The target is a GyrI-like domain-containing protein from Bacillales.

Target sequence: MHRRLSDIPSVVSPEILLGLSYHAKLGGKGFTHYAAVKVANINKIPDHMVSLSVPKLTYAQTEHNKGQSVKHSYDNLYEWIRNEGYQENNVDGLTHFEQYPMKQDPYDTDPEFTILVPVTK

Starting nanobody, numbered sequentially along the chain: QVQLQESGGGLVQAGGSLTLSCAVSGLTFSNYAMGWFRQAPGKEREFVAAIVLLFGTTYYTDSVKGRFTISRDNAKNTVFLQMNSLKPEDTAVYYCAAARYPALGVVSKEEDFDYWGQGTQVTVSS

The two are predicted to dock like this:
Amino acid sequence: MHRRLSDIPSVVSPEILLGLSYHAKLGGKGFTHYAAVKVANINKIPDHMVSLSVPKLTYAQTEHNKGQSVKHSYDNLYEWIRNEGYQENNVDGLTHFEQYPMKQDPYDTDPEFTILVPVTK
Amino acid sequence: QVQLQESGGGLVQAGGSLTLSCAVSGLTFSNYAMGWFRQAPGKEREFVAAIVLLFGTTYYTDSVKGRFTISRDNAKNTVFLQMNSLKPEDTAVYYCAAARYPALGVVSKEEDFDYWGQGTQVTVSS
């Protein structure tokens, strides 16, 4: 994605890399994931890329900071969702996504990112 | 039930190469990352390398970067660690591990991995 960013017209937040995960359930047989950037409109899709439309949703979110366990960040967020009376809202199979600083080294073994899970009450 | 079984360990001279394999069985395709850890005698188990499902991105601890390569063959449910230019300090029991949460980023902490193999000994002679 970093290499191709300049090929994408109408990028809204070029400082944010999205990782979208579809059908990613614990104990499941697999999932689909995409690296993406947010665009204002779909004018022209660059070669070997696709567009995805995500409906307006409500999210539970948490910040994963450097030094923290990724497993604990996910466990805590899903526990919070359950404890607050929310349910996961997996529209079109979207289970969650992450937001990464575009400037963060993609090979960093201790990254920071935001976790977002679509929810409903 | 998830099972991880390492193979390919052994005795090798310094400067030599080995390929470790990790066969994965059970309900494993919810795993978003596979990794290798190692434990030298009298030391804590340490991170070596990981491969994540998102982009197939690979991560390495500094001491092995450029010498070790992690890869996977999804058709065979197998993860590999190609170890080149081996040094005596690479001597350890090597463990394959799996993290099953659907995180898209790298995991490198021991506590992030839910499933562990039994380990395979790698001994690098001077």

All structures and binding outcomes here are computed predictions, not measurements.

## Design 1

Does the Y101I variant retain, exceed or fall short of the predicted binding of the reference (the best design so far, initially the starting nanobody)?

Result: It falls short. The binder's Tyr101, in CDR3, rests against Tyr74 on a target helix. With isoleucine, no reliable pose emerges, perhaps because the shorter side chain cannot reproduce this aromatic pairing.

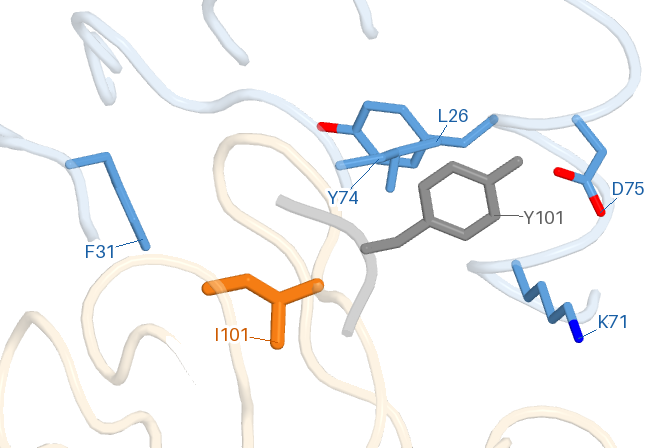
Y101I overlaid on the earlier pose near target Tyr74, with the old side chain gray, the new one orange and target residues blue. Each close-up shows one of several predicted models, with close polar atoms joined by dashes; only those that persist from model to model count as bonds in the text.

## Design 2

How do Y59F and G105E together change affinity for the target?

Result: They probably lower it, and the pose becomes uncertain. Tyr59 in CDR2 lies against target Tyr107 and Thr109, while Gly105 in CDR3 grazes target Tyr100. Either the lost hydroxyl or a bulky, charged glutamate replacing glycine could be responsible.

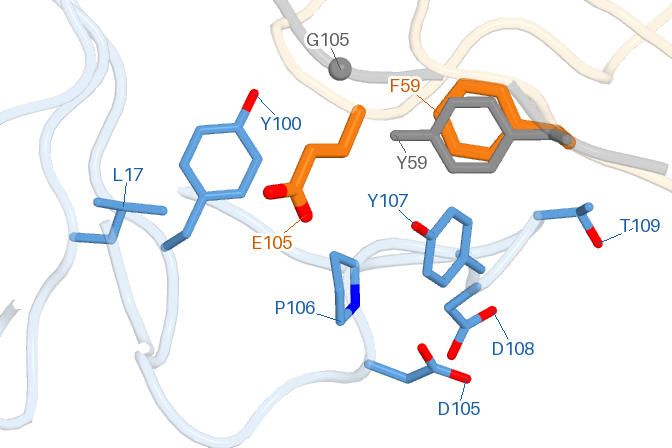
G105E and Y59F with target Tyr100, Tyr107 and Thr109.

## Design 3

Is the V106P/F113V variant going to bind worse?

Result: No, it is predicted to bind better, and it becomes the reference. In CDR3, Pro106 keeps valine's contact with target Thr109 and adds Pro111. Val113 makes a backbone hydrogen bond to target Lys71, where phenylalanine had no lasting contact. The binder's Tyr101 and Ser108 also gain contacts with target Val70 and Thr109, respectively. The loop may be better seated, though neither mutation can be credited alone.

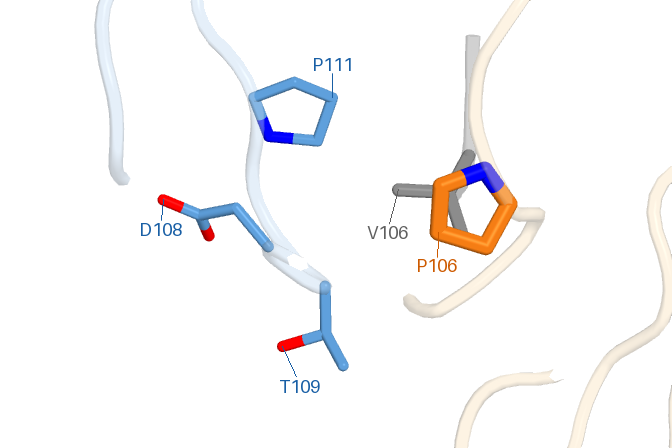
V106P with target Asp108, Thr109 and Pro111.

## Design 4

Claim: the F29W/Y59F variant is a better binder than the reference. Agree or disagree?

Result: Disagree; predicted binding is far worse, with no dependable pose. Phe29 in CDR1 has no stable target contact. The binder's Tyr59 now hydrogen-bonds to the backbone of target Pro106 and lies along Tyr107 to Thr109. Losing its hydroxyl may hurt, but tryptophan could also distort CDR1.

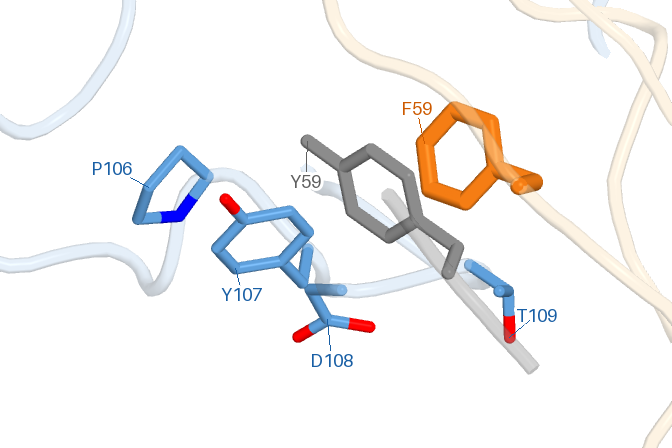
Y59F with target Pro106 through Thr109.

## Design 5

After D112E, does the binder hold the target more or less avidly?

Result: Much less avidly, the prediction suggests. Asp112 in CDR3 hydrogen-bonds to target Ser69 and to the backbone of Val70 and Lys71. Glutamate keeps the charge but yields no convincing pose, so its extra carbon probably misplaces the carboxylate.

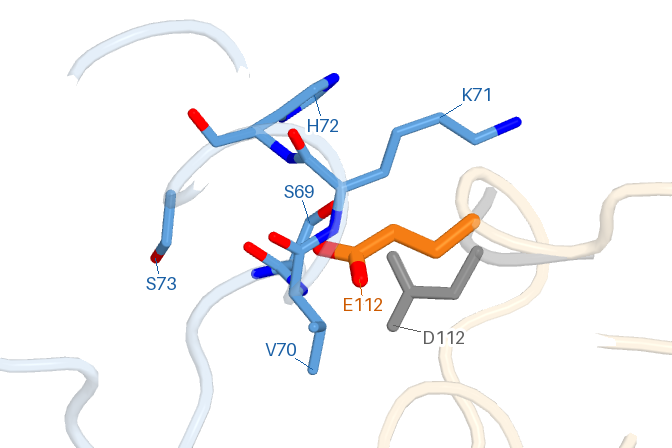
D112E overlaid on the earlier pose near target Ser69, Val70 and Lys71.

## Design 6

Is L104I with D112S a neutral change for binding?

Result: No, it is predicted to be highly detrimental, leaving the pose unresolved. Leu104 in CDR3 nestles against target strand residues Leu17, Gly19, Ala35 and Tyr100. Isoleucine branches earlier and may fit poorly, while serine lacks the charge and reach of the binder's Asp112. Their effects cannot be separated.

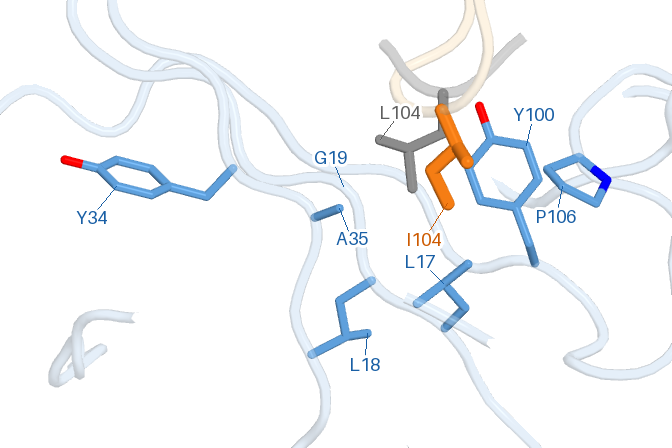
L104I with target Leu17, Gly19, Ala35 and Tyr100.

## Design 7

Does the D112W variant retain, exceed or fall short of the reference's binding?

Result: It falls far short in the prediction, with no trustworthy pose. A large indole probably cannot replace aspartate's compact hydrogen-bond network with target Ser69, Val70 and Lys71.

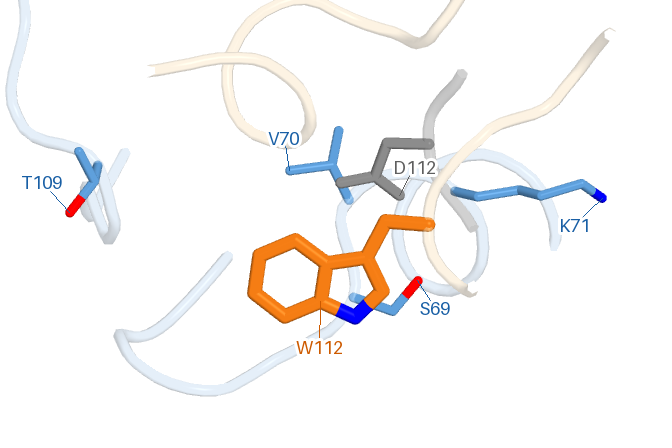
D112W with target Ser69, Val70, Lys71 and Thr109.

## Design 8

How do N31H and K109S together change affinity?

Result: They probably lower it sharply, and no clear pose remains. Asn31 in CDR1 only brushes target Phe31 to His33. Lys109 in CDR3 touches target Gly67 and Gln68 and forms a salt bridge with Asp110. Losing that bridge is a plausible cause, though the larger histidine may contribute.

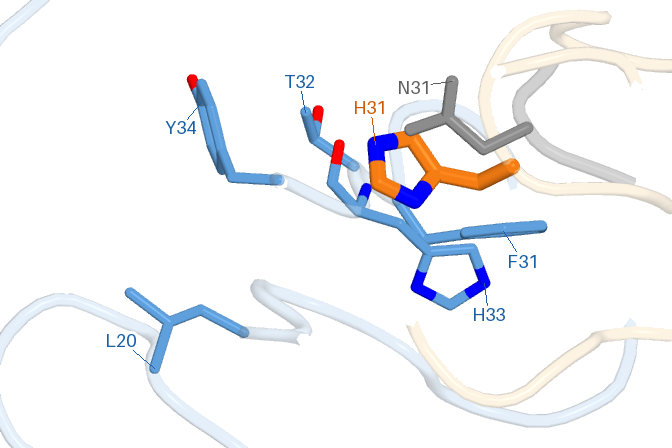
N31H overlaid on the earlier pose near target Phe31, Thr32 and His33.

## Design 9

Is the D114Q variant going to bind worse?

Result: Yes, far worse by prediction. Asp114 in CDR3 forms a salt bridge with target Lys71. Neutral glutamine gives no reliable pose, suggesting that the charge pairing matters.

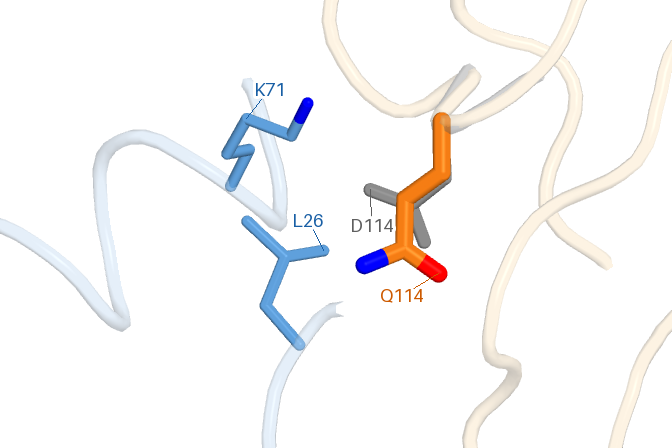
D114Q overlaid on the earlier pose near target Lys71.

## Design 10

Claim: the D112N variant binds better than the reference. Agree or disagree?

Result: Disagree; it is expected to bind far worse, and its placement is uncertain. Asparagine matches aspartate's size but swaps a charged oxygen for a hydrogen-bond donor. Target Ser69 and the backbone of Val70 and Lys71 apparently favor a short carboxylate.

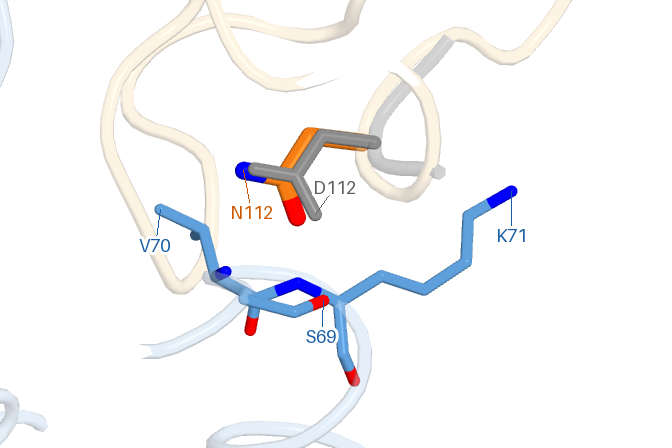
D112N overlaid on the earlier pose near target Ser69, Val70 and Lys71.

## Design 11

After T57K and D114A, does the binder hold the target more or less avidly?

Result: Far less avidly, according to the model, which settles on no pose. Thr57 in CDR2 leans on target Tyr107, where a long, charged lysine may fit badly. Alanine removes the salt bridge to target Lys71, which could suffice, given D114Q.

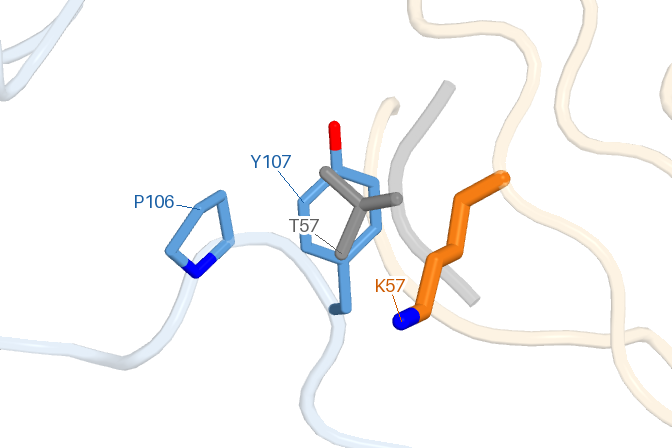
T57K with target Pro106 and Tyr107.

## Design 12

Is A103I a neutral change for binding?

Result: No, it is predicted to be beneficial, and this design becomes the reference. Ala103 in CDR3 touches target His33 and makes a backbone hydrogen bond to Glu98. Isoleucine keeps both and adds packing against target Gly19, Leu20, Ser21, His96 and Glu98. It seems to fill spare room over the strands, outweighing a lost contact between binder Tyr101 and target Val70.

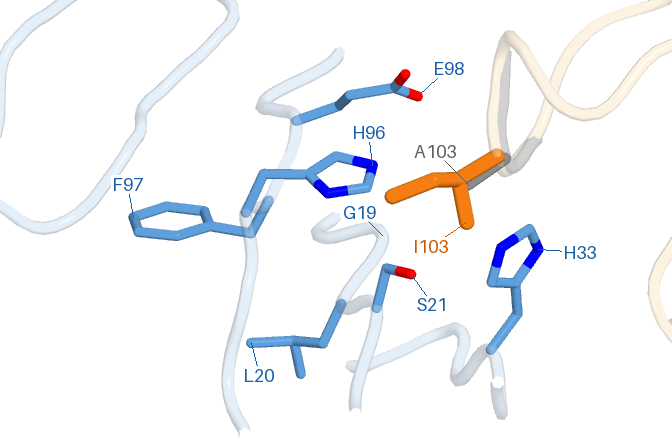
A103I with target Gly19, Leu20, Ser21, His33, His96 and Glu98.

## Design 13

Does the P106K/D112N variant retain, exceed or fall short of the reference's binding?

Result: Its modelled binding falls far short, without a credible pose. Flexible lysine replaces the proline ring lying against target Thr109 and Pro111. D112N was already damaging alone, so lysine's own effect is unclear.

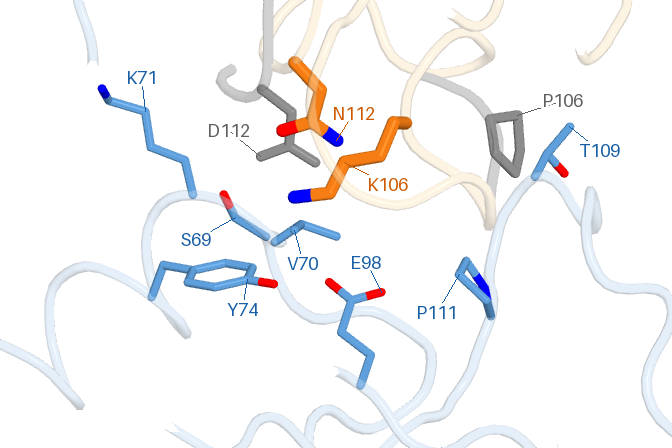
P106K and D112N with target Ser69, Val70, Lys71, Thr109 and Pro111.

## Design 14

How do P106L and D112E together change affinity?

Result: They probably reduce it greatly, and the pose is undetermined. Leucine offers a nonpolar surface to target Thr109 and Pro111 but lacks proline's rigidity. The earlier setback with D112E could explain the whole loss.

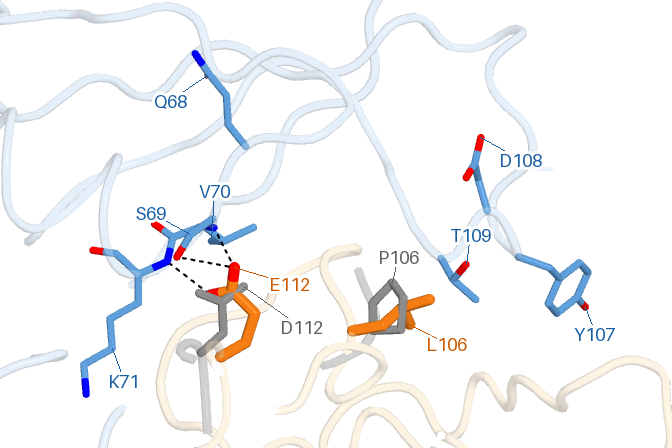
D112E and P106L with target Ser69, Val70, Lys71 and Thr109.

## Design 15

Is the T28Q variant going to bind worse?

Result: No, predicted binding is about equal, and the reference stays. Thr28 in CDR1 hydrogen-bonds to the backbone of target Lys29, whereas glutamine rests against Gly30. This target loop seems to accept either polar side chain.

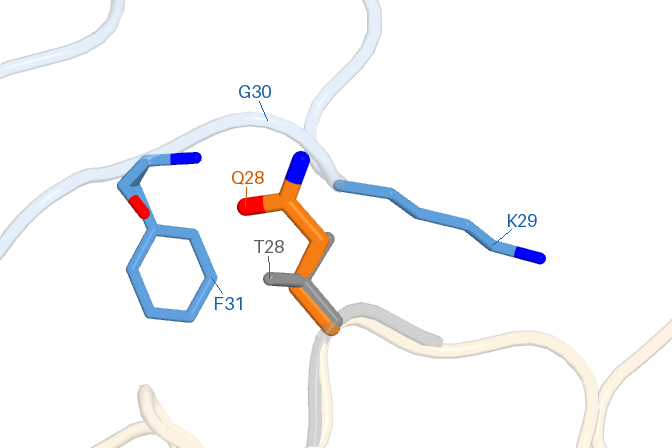
T28Q with target Lys29, Gly30 and Phe31.

## Design 16

Claim: the V52K variant binds better than the reference. Agree or disagree?

Result: Agree, it is predicted to bind better and becomes the reference. Neither valine nor lysine at this CDR2 position makes a sustained target contact, so the contacts do not explain the gain.

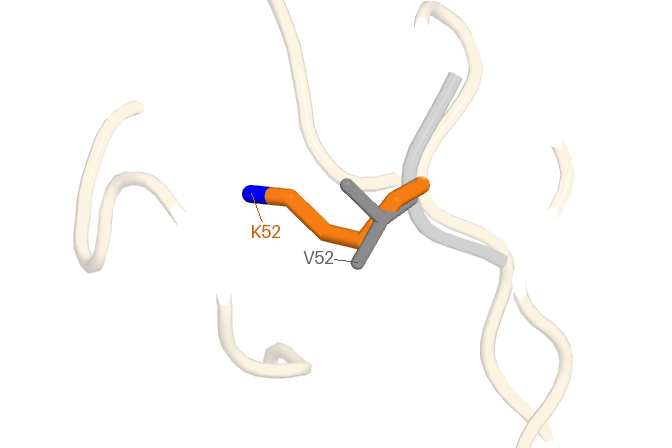
V52K, with no target residue close enough to be drawn.

## Design 17

After I103P and P106A, does the binder hold the target more or less avidly?

Result: Much less avidly, the model suggests, with no well-defined pose. Proline at 103 gives up isoleucine's reach across the target strands and has no backbone NH, which may break the bond to Glu98. Alanine at 106 offers less surface to target Thr109 and Pro111. Either could be responsible.

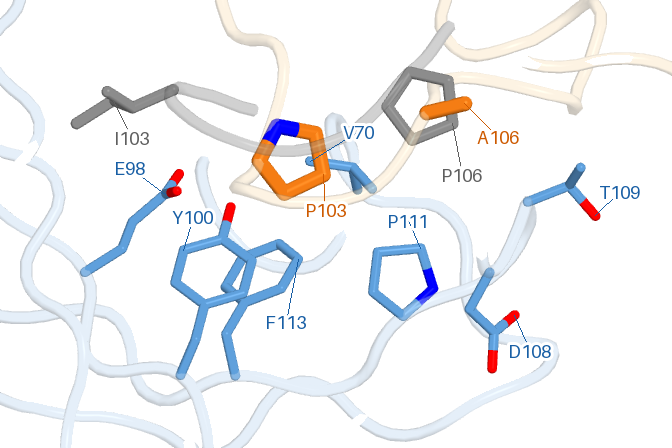
I103P and P106A overlaid on the earlier pose near target Glu98, Thr109 and Pro111.

## Design 18

Is R100G with G105A a neutral change for binding?

Result: No, it is predicted to be detrimental. In CDR3, arginine and glycine at 100 both merely skim target Phe31 and His33. Ala105 keeps glycine's backbone hydrogen bond to target Tyr100 and adds packing against Tyr100 and Pro111. These contacts do not explain the decline; either mutation might disturb the loop's shape.

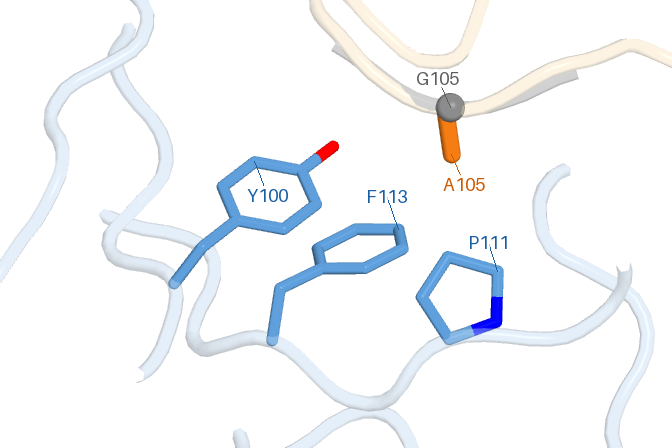
G105A with target Tyr100, Pro111 and Phe113.

## What the target wants

The best design overall is Design 16, carrying V52K, A103I, V106P and F113V. It is predicted to bind far better than the starting nanobody, with moderate confidence in its interface.

Final sequence: QVQLQESGGGLVQAGGSLTLSCAVSGLTFSNYAMGWFRQAPGKEREFVAAIKLLFGTTYYTDSVKGRFTISRDNAKNTVFLQMNSLKPEDTAVYYCAAARYPILGPVSKEEDVDYWGQGTQVTVSS

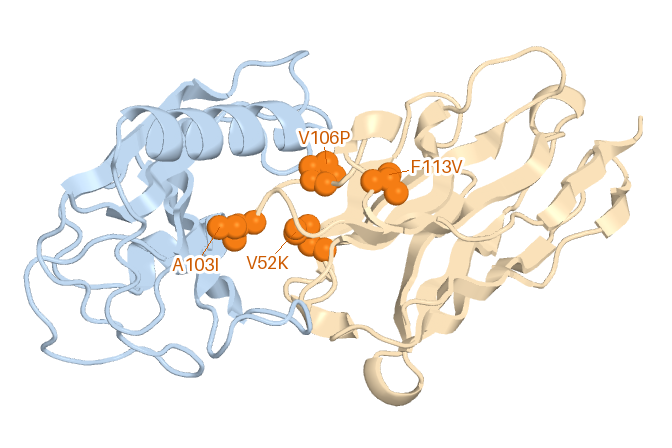
The final complex, with the target pale blue, the binder pale orange and side chains that differ from the start as orange spheres.

The predictions favor an interface carried mainly by CDR3, with nonpolar side chains over the target's strands and short acidic ones beside its helix. The binder's Ile103 and Leu104 cover the strands, Asp112 bonds to target Ser69 through Lys71, and Asp114 pairs with target Lys71. Binder position 101 prefers tyrosine to isoleucine against target Tyr74.

The target loop from Pro106 to Pro111 is met by the binder's Thr57, Tyr59, Pro106 and Lys109, though these were changed only in paired mutations. The models also favor Val113 together with Pro106, and Lys52 for reasons unknown, while position 28 tolerates threonine or glutamine.

Above all, the predictions argue against replacing the binder's Asp112, even with glutamate or asparagine, or neutralizing Asp114. More tentatively, they discourage removing Tyr59's hydroxyl or enlarging Gly105.